# Nanobody variants against a bacterial IS200-like transposase

The target was a bacterial transposase IS200-like domain-containing protein.

Target sequence: MPGTYSQILLHIVYSTKHREPWITDDIAERLYSYIGGIVRAEGGSLYSIGGIEDHVHLYLRWKPGTAVSDLMRTVKARSSLWIHNTFPHMAAFAWQEGYSVFSVSKSQEDAVKRYIATQAEHHQKGDFKSELLRLLRAHGVEFEERYVFD

Starting nanobody, numbered sequentially along the chain: QVQLQESGGGLVQAGGSLRLSCAASGRTFSRFTMGWFRQAPGKEREFVTAIFGSGGLTNYADSVKGRFTISRDNAKNTAYLQMNSLKPEDTAVYYCAGTSNYFSTFDEFYRYWGQGTQVTVSS

Predicted starting complex, target first:
């Protein structure tokens, strides 16, 4: 509809199933390119995509007419199929069930993007669990720690 | 270590064209996202464009869409910025930047930076 104005900024984080380190340097860019293409085809504006071996960060502007869950279902389904078809040795690849999504005000955008960029530079073994807990607390999401990790 | 060096800047009349180059030294250029940023005097550095190592994703700032084109030649470890239909508002120091593991329009994600090359567009 003409005349509709929106600024829906989303930080989305999700991992491989069991945090298996599937997303090695030699596949990461092709995978991120594929996912970025899905985001654009679904009508999103992709600002950032990346991560390390066991999880992905997306930062994007989304549209008001479609649920974020529809985007993520499409991203996970199509990228899993693409991985299985492209890399025969990754037949066991799977994403975790679920994802985390956080709204970002334009005034807080600088802080959020610096946070994401800093985490990418300081990855350590087991750090995704700690990172996710900090994100959940920082955004005021209620959770029980024993249920956050699959 | 990765070092980046820009070239191709200079003085050009409005409506003209320039091509900037960013030569990279070091390993794994083909896995780096390469970005171009610019900074006019007294202004914050702003995003111009970026390209994935594979060339599979590109993005452009609205102010340059249709006029600027980013490309890369992984065999020569070089990224290019073709700037057409230049305007006085394009006058700035242009910086090449690189990073791994992310594609981003935000300069905070870029780990490696060139020294910059001046582009001046006269009326």
């Amino acid at each position: 509809m003409p005349g509709t104005y929106s600024q829906i900024l989303l930080h989305i984080v999700y991992s491989t199933k069991h945090r298996e380190p599937w997303i090695t340097d030699d596949i990461a860019e092709r995978l991120y390119s594929y996912i970025g293409g899905i985001v654009r085809a679904e009508g999103g504006s992709l600002y950032s995509i990346g991560g390390i071996e066991d999880h992905v960060h997306l930062y994007l502007r989304w549209k008001p007419g479609t649920a974020v869950s529809d985007l993520m279902r499409t991203v996970k389904a199509r990228s899993s199929l693409w991985i299985h078809n492209t890399f025969p040795h990754m037949a066991a690849f799977a994403w975790q069930e679920g994802y985390s999504v956080f709204s970002v005000s334009k005034s807080q955008e600088d802080a959020v993007k610096r946070y994401i960029a800093t985490q990418a530079e300081h990855h350590q073994k087991g750090d995704f669990k700690s990172e996710l807990l900090r994100l959940l607390r920082a955004h005021g999401v209620e959770f029980e720690e024993r249920y956050v990790f699959d | 270590q990765v070092q980046l060096q820009e070239s191709g800047g200079g003085l050009v009349q409005a409506g003209g064209s320039l091509r900037l180059s960013c030569a990279a030294s070091g390993r794994t250029f083909s896995r780096f996202t390469m970005g171009w940023f610019r900074q006019a005097p007294g202004k914050e550095r702003e995003f111009v464009t970026a390209i994935f190592g594979s060339g599979g994703l590109t993005n452009y700032a609205d102010s340059v869409k249709g006029r600027f084109t980013i490309s890369r030649d992984n065999a020569k470890n070089t990224a290019y910025l073709q700037m057409n239909s230049l305007k006085p508002e394009d006058t700035a120091v242009y910086y090449c930047a690189g990073t791994s593991n992310y594609f981003s329009t935000f300069d905070e994600f870029y780990r490696y930076w060139g020294q910059g090359t001046q582009v001046t567009v006269s009326s």

All structures and binding outcomes here were computed, and none was measured in an assay.

## CDR3 and its neighbouring loops

Variant 1 was Ser104Thr, at a CDR3 serine that hydrogen-bonded to target Ser48 and lay against it. The model predicted a far looser partner than the starting design, which remained the incumbent. No reliable pose emerged, but because threonine retains a hydroxyl, crowding by its extra methyl group was a plausible cause.

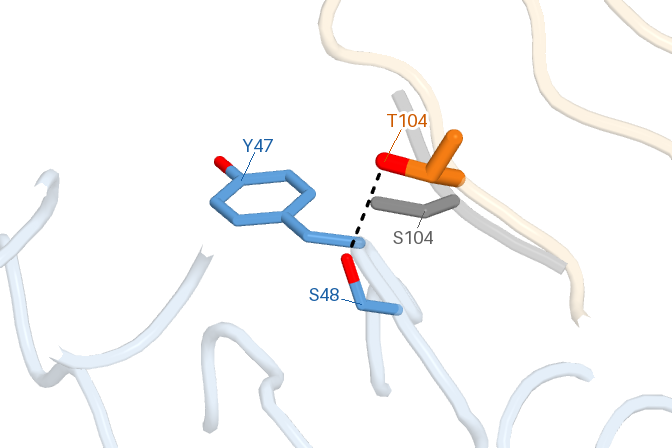
Ser104Thr near target Tyr47 and Ser48, with the old side chain gray, the new one orange and target residues blue. Each close-up shows one of several predicted models, with close polar atoms joined by dashes; the text goes by what most predictions agree on, which may be fewer bonds.

Variant 2, Phe106Arg, replaced a CDR3 ring resting on target Tyr47, Tyr59, Glu109 and Lys113. Predicted result against the incumbent: far worse. The binder could not be placed with confidence. Arginine probably sacrificed aromatic packing while bringing positive charge close to that lysine.

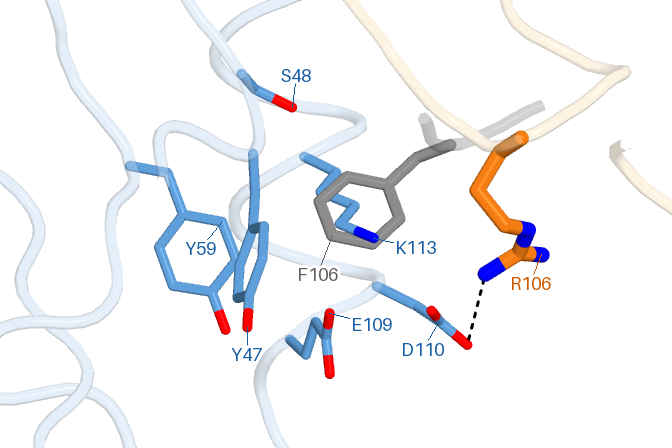
Phe106Arg with target Tyr47, Tyr59, Glu109 and Lys113.

Variant 3, Gly53Ala, changed a CDR2 glycine whose backbone hydrogen-bonded to target Glu29. Engagement was expected to be severely impaired. The pose was uncertain, though the loop may have needed a backbone shape that glycine adopts more readily.

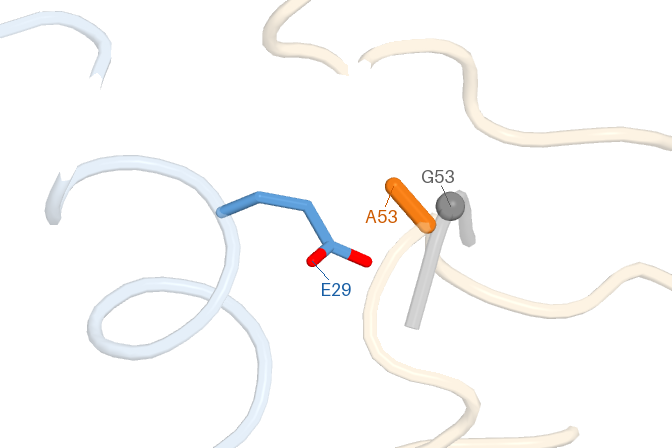
Gly53Ala beside target Glu29.

Variant 4 combined Arg31Phe/Phe52Tyr/Thr58Gln/Thr105Pro. In the binder, Arg31 had grazed target Asp25 and Asp26, and Phe52 had covered target Glu29, Tyr32 and Ser33. The backbones of Thr58 and Thr105 had hydrogen-bonded to target Arg40 and Tyr47, respectively. The model suggested that the set greatly hindered recognition, and it gave no trustworthy pose. Proline's lack of an amide hydrogen might have disrupted backbone pairing, but no mutation could be singled out.

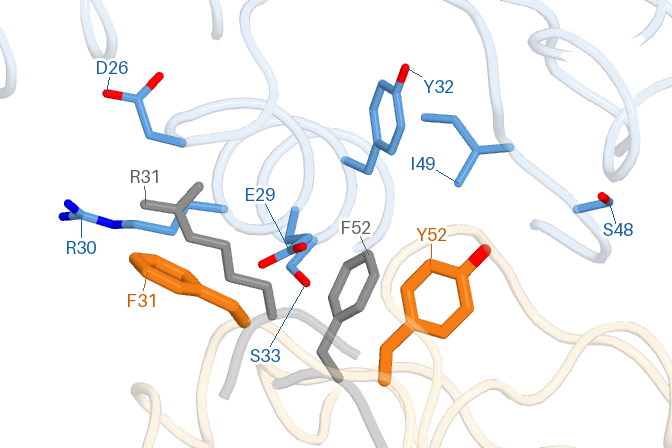
Phe52Tyr and Arg31Phe with target Asp26, Glu29, Tyr32 and Ser33.

Variant 5, Ser104Ile, put a branched hydrocarbon in place of the serine bonded to target Ser48. The target was predicted to hold this binder far more loosely. Without a dependable structure, added bulk and the missing hydroxyl were only likely explanations.

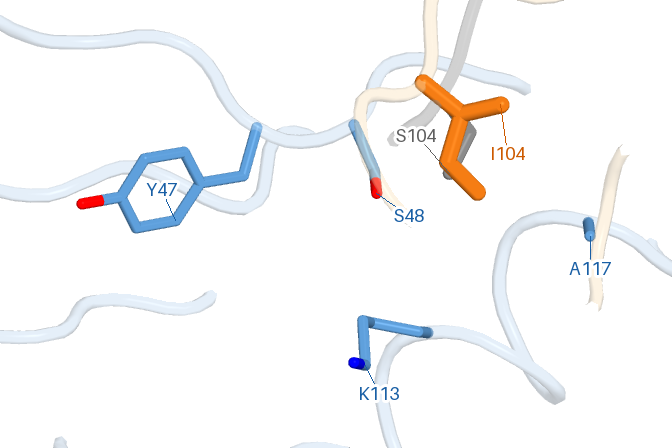
Ser104Ile with target Tyr47, Ser48, Lys113 and Ala117.

Variant 6, Ser104Tyr, brought an aromatic ring to the same contact with target Ser48. Computed comparison with the incumbent: far worse. The binding mode was unresolved, consistent with a site too cramped for a larger side chain.

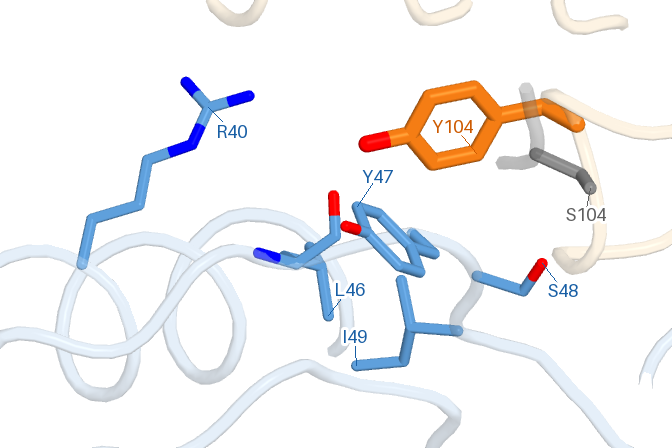
Ser104Tyr laid onto the earlier design's pose, with target Arg40, Leu46, Tyr47, Ser48 and Ile49.

Variant 7, Arg31Tyr, altered the CDR1 residue that only brushed target Asp25 and Asp26. Modelled engagement was heavily impaired, and no convincing complex formed. Such faint contacts did not explain so large a loss.

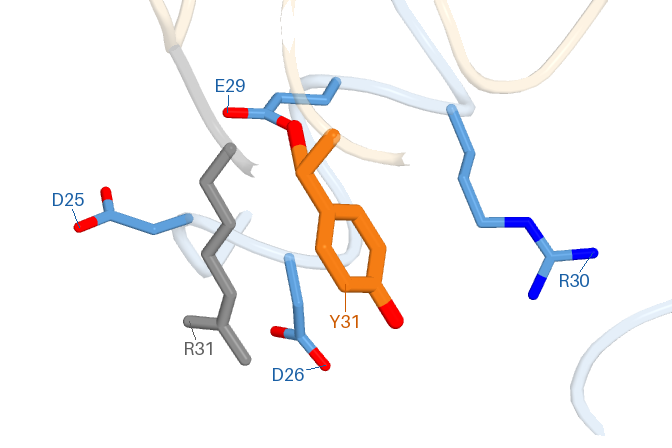
Arg31Tyr with target Asp25, Asp26, Glu29 and Arg30.

Variant 8 was Asn59Phe/Asn101Ser/Phe103Tyr/Phe109Leu. Binder Asn59 had hydrogen-bonded to the backbone of target Leu46, while Asn101 and Phe103 had paired backbones with target Gly51 and Ile49. Binder Phe109 had nestled against target Ser48, Lys113, Ile116 and Ala117. The model indicated much poorer recognition. It offered no firm pose, and the mutations' effects could not be separated.

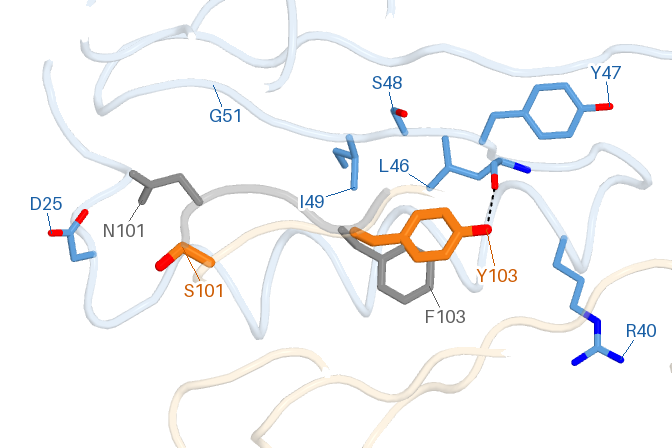
Phe103Tyr and Asn101Ser with target Asp25, Arg40, Leu46, Ile49 and Gly51.

## Side chains along the target's strands and helices

Variant 9, Phe109Trp, enlarged the CDR3 ring lying between target Ser48, on a strand, and Lys113, Ile116 and Ala117, on a helix. A far looser partnership was predicted. The geometry was unreliable, but the indole may have been too large for this gap.

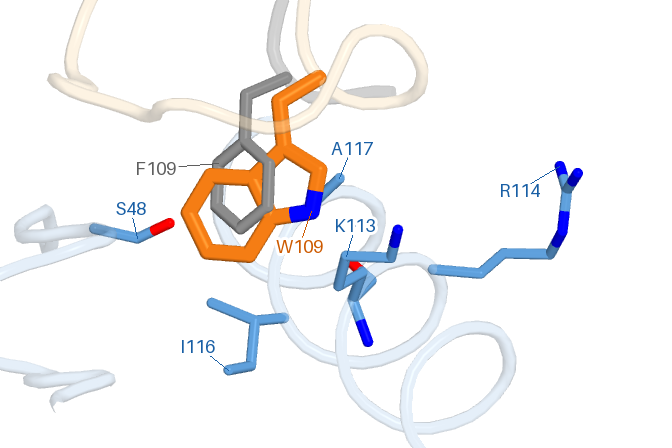
Phe109Trp with target Ser48, Lys113, Ile116 and Ala117.

Variant 10 was Leu57Tyr/Tyr102Trp. Binder Leu57 had touched target Ser33, and Tyr102 had lain across target Ile49, Gly50, Gly51, His57, Ile116 and Ala120. Predicted result against the starting design: better, making this the incumbent. Binder Tyr57 now spanned target Ser33, Gly36, Gly37, Arg40 and Leu46, hydrogen-bonding to Arg40 and, through its backbone, to Ser33. Trp102 kept most of its predecessor's contacts. Broader coverage of the helix may have helped, although neither mutation was tested alone.

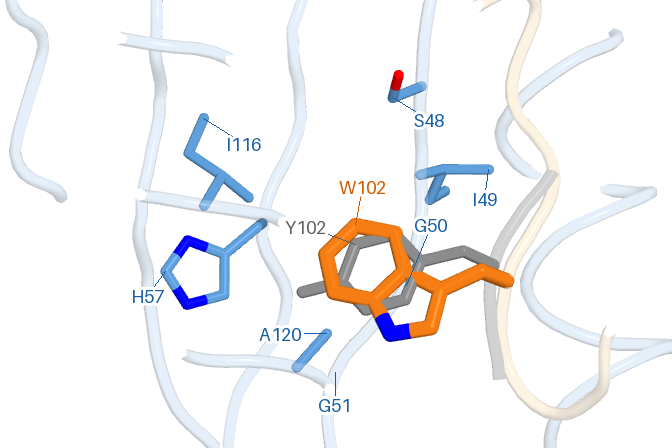
Tyr102Trp with target Ile49, Gly50, His57, Ile116 and Ala120.

Variant 11 was Phe52Ala/Asn101Gly/Trp102Phe/Thr105Val. Binder Phe52 had leaned on target Glu29, Tyr32, Ser33 and Ile49, Asn101 had skimmed the surface around target Gly51, and Trp102 had held the contacts just described. Thr105 had bonded to the backbone of target Tyr47 through both its backbone and its hydroxyl. Engagement was predicted to be roughly preserved, so the incumbent stayed. Ala52 and Phe102 lost packing, Gly101 remained marginal, and Val105 kept the backbone pairing. New hydrogen bonds from binder Ser54, Tyr57 and Asn59 to target Ser33, Leu46 and Ser45 may have helped offset the losses.

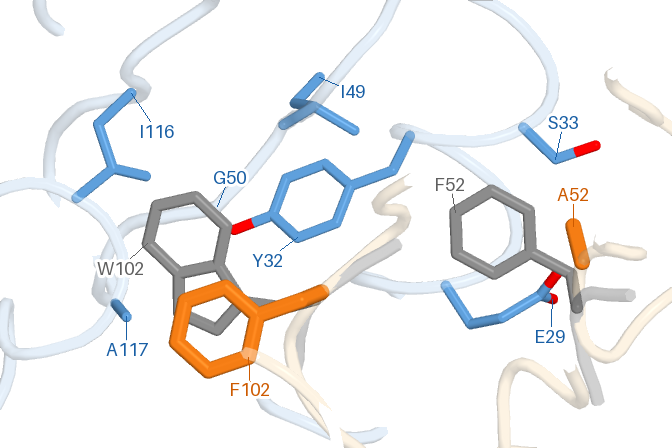
Trp102Phe and Phe52Ala with target Glu29, Tyr32, Ser33, Gly50 and Ala117.

Variant 12, Phe106Tyr/Arg111Leu, changed the ring on target Tyr47, Tyr59, Glu109 and Lys113, plus an arginine that scarcely reached target Glu121. The model suggested that the pair hindered recognition. Binder Tyr106 kept its packing and gained a hydrogen bond to target Glu109, while Leu111 stayed peripheral. These contacts left the decline unexplained.

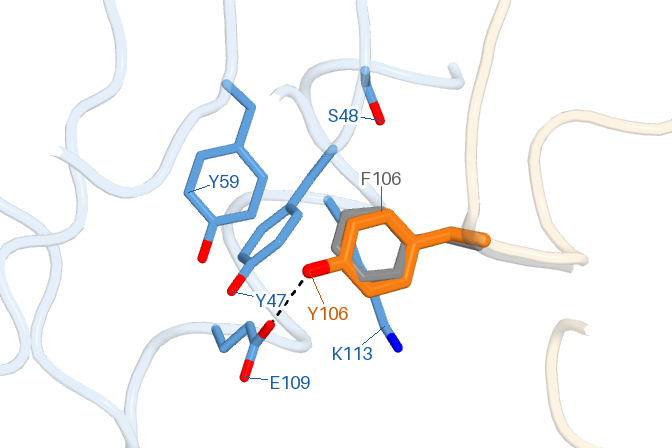
Phe106Tyr with target Tyr47, Tyr59, Glu109 and Lys113.

Variant 13 carried Thr105Val alone, at the threonine that lay against target Tyr47 and bonded to its backbone. It was predicted to be a tighter partner and became the incumbent. Valine lost the hydroxyl's bond but kept the packing and backbone pairing. Its nonpolar surface and preference for extended backbones probably suited this strand edge.

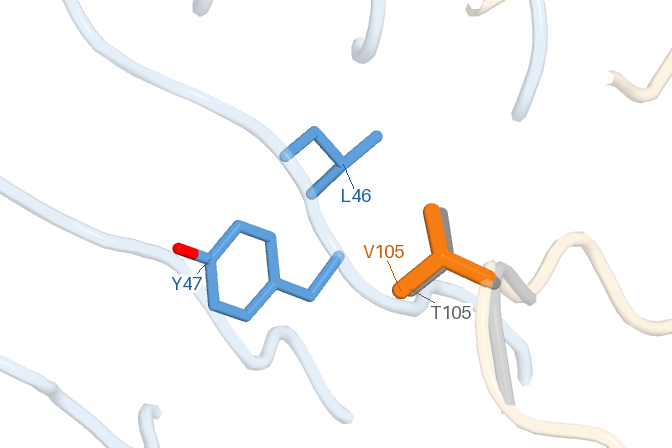
Thr105Val with target Leu46 and Tyr47.

Variant 14, Phe109Glu, put an acid where the ring had met target Ser48, Lys113, Ile116 and Ala117. Computed comparison with the incumbent: far worse. The glutamate hydrogen-bonded to Ser48 but packed only against Ala117. Binder Trp102 and Ser104 also lost their packing against target His57 and Ser48, suggesting that a charge in this largely nonpolar site unsettled its neighbours.

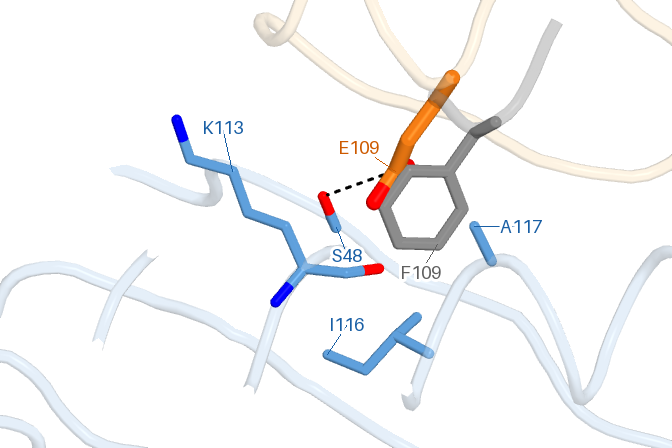
Phe109Glu with target Ser48, Lys113, Ile116 and Ala117.

## From the target's Asp25 loop to its Ser48 strand

Variant 15, Asn101Arg, lengthened a CDR3 side chain that hydrogen-bonded to target Asp25 in the incumbent. Engagement was expected to be enhanced, and the mutation was carried forward. Arginine formed a salt bridge with Asp25 and hydrogen-bonded to target Tyr32 and the backbones of Ile23, Gly51 and Ile52. It also lay against Ile52 and paired backbones with Gly51. Its reach and positive charge likely suited this acidic, carbonyl-lined site.

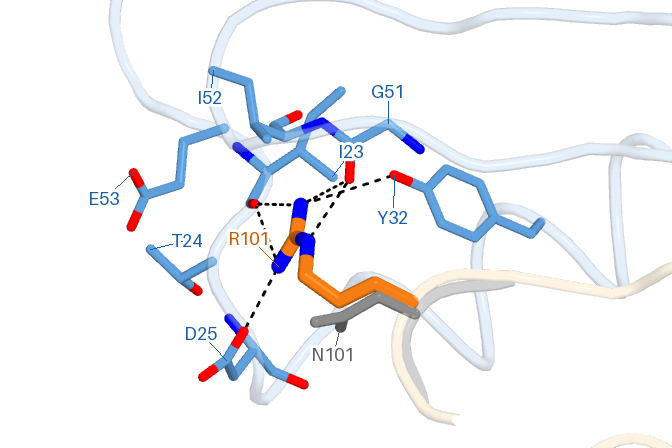
Asn101Arg with target Ile23, Asp25, Tyr32, Gly51 and Ile52.

Variant 16 was Arg31Ile/Phe52Met/Tyr57Phe/Thr58Ser. Binder Arg31 had rested on target Asp26, and Phe52 on target Glu29, Tyr32 and Ser33. Tyr57 had covered the patch around target Gly36 and Gly37 and, like the Thr58 backbone, had bonded to target Arg40. The model suggested enhanced recognition, and this became the incumbent. Met52 and Phe57 kept the packing, Ser58 kept the backbone bond, and Ile31 made only glancing contact. Phe57 lost the bond to Arg40 but gained a backbone bond to Ser33, while binder Arg101 lost its bond to target Tyr32. No single change clearly explained the gain.

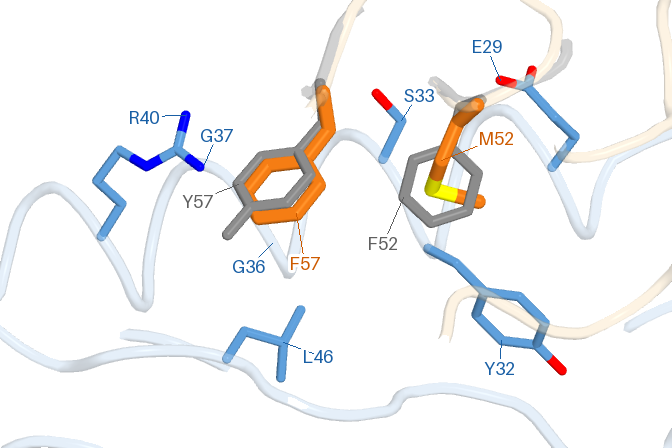
Tyr57Phe and Phe52Met with target Glu29, Tyr32, Ser33, Gly36, Gly37 and Arg40.

Variant 17, Ser104Ala, removed the hydroxyl that bonded to target Ser48. The prediction was a far looser partner, so the incumbent stood. Alanine still touched Ser48 but lost the hydrogen bond, while binder Arg101 regained its bond to target Tyr32. Together with the threonine, isoleucine and tyrosine results, this implied a need for both small size and a hydroxyl.

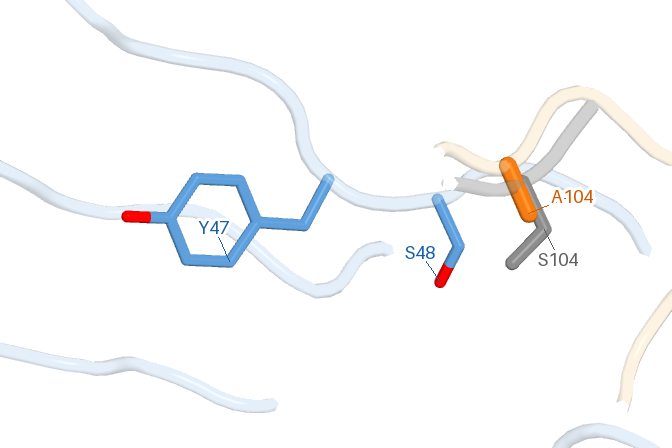
Ser104Ala with target Tyr47 and Ser48.

## The whole interface

The best design was variant 16, predicted to bind far better than the start. It carried Arg31Ile/Phe52Met/Leu57Phe/Thr58Ser/Asn101Arg/Tyr102Trp/Thr105Val, and its interface was modelled with confidence.

Final sequence: QVQLQESGGGLVQAGGSLRLSCAASGRTFSIFTMGWFRQAPGKEREFVTAIMGSGGFSNYADSVKGRFTISRDNAKNTAYLQMNSLKPEDTAVYYCAGTSRWFSVFDEFYRYWGQGTQVTVSS

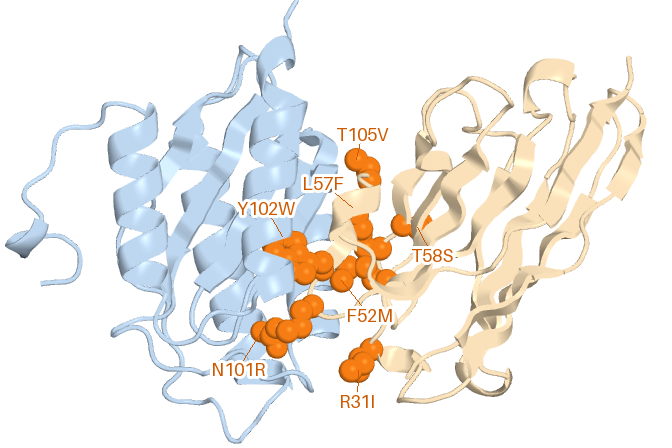
The final complex, with the target pale blue, the binder pale orange and side chains that differ from the start as orange spheres.

The predictions favored a CDR3 whose backbone at positions 101, 103 and 105 paired with target Gly51, Ile49 and Tyr47. Along that loop they preferred arginine at 101 to reach target Asp25, serine at 104 to bond with target Ser48, and valine at 105. A large aromatic at 102 and phenylalanines at 106 and 109 bridged strand and helix, while binder Glu108 formed a salt bridge with target Lys113. In CDR2, the favored design had a hydrophobic residue at 52, Gly53 and Ser54 bonded to target Glu29, and an aromatic ring at 57 over target Gly36 and Gly37.

The predictions argued against enlarging binder Ser104 or removing its hydroxyl, and against alanine at 53, arginine at 106, tryptophan or glutamate at 109 and, for unclear reasons, tyrosine at 31.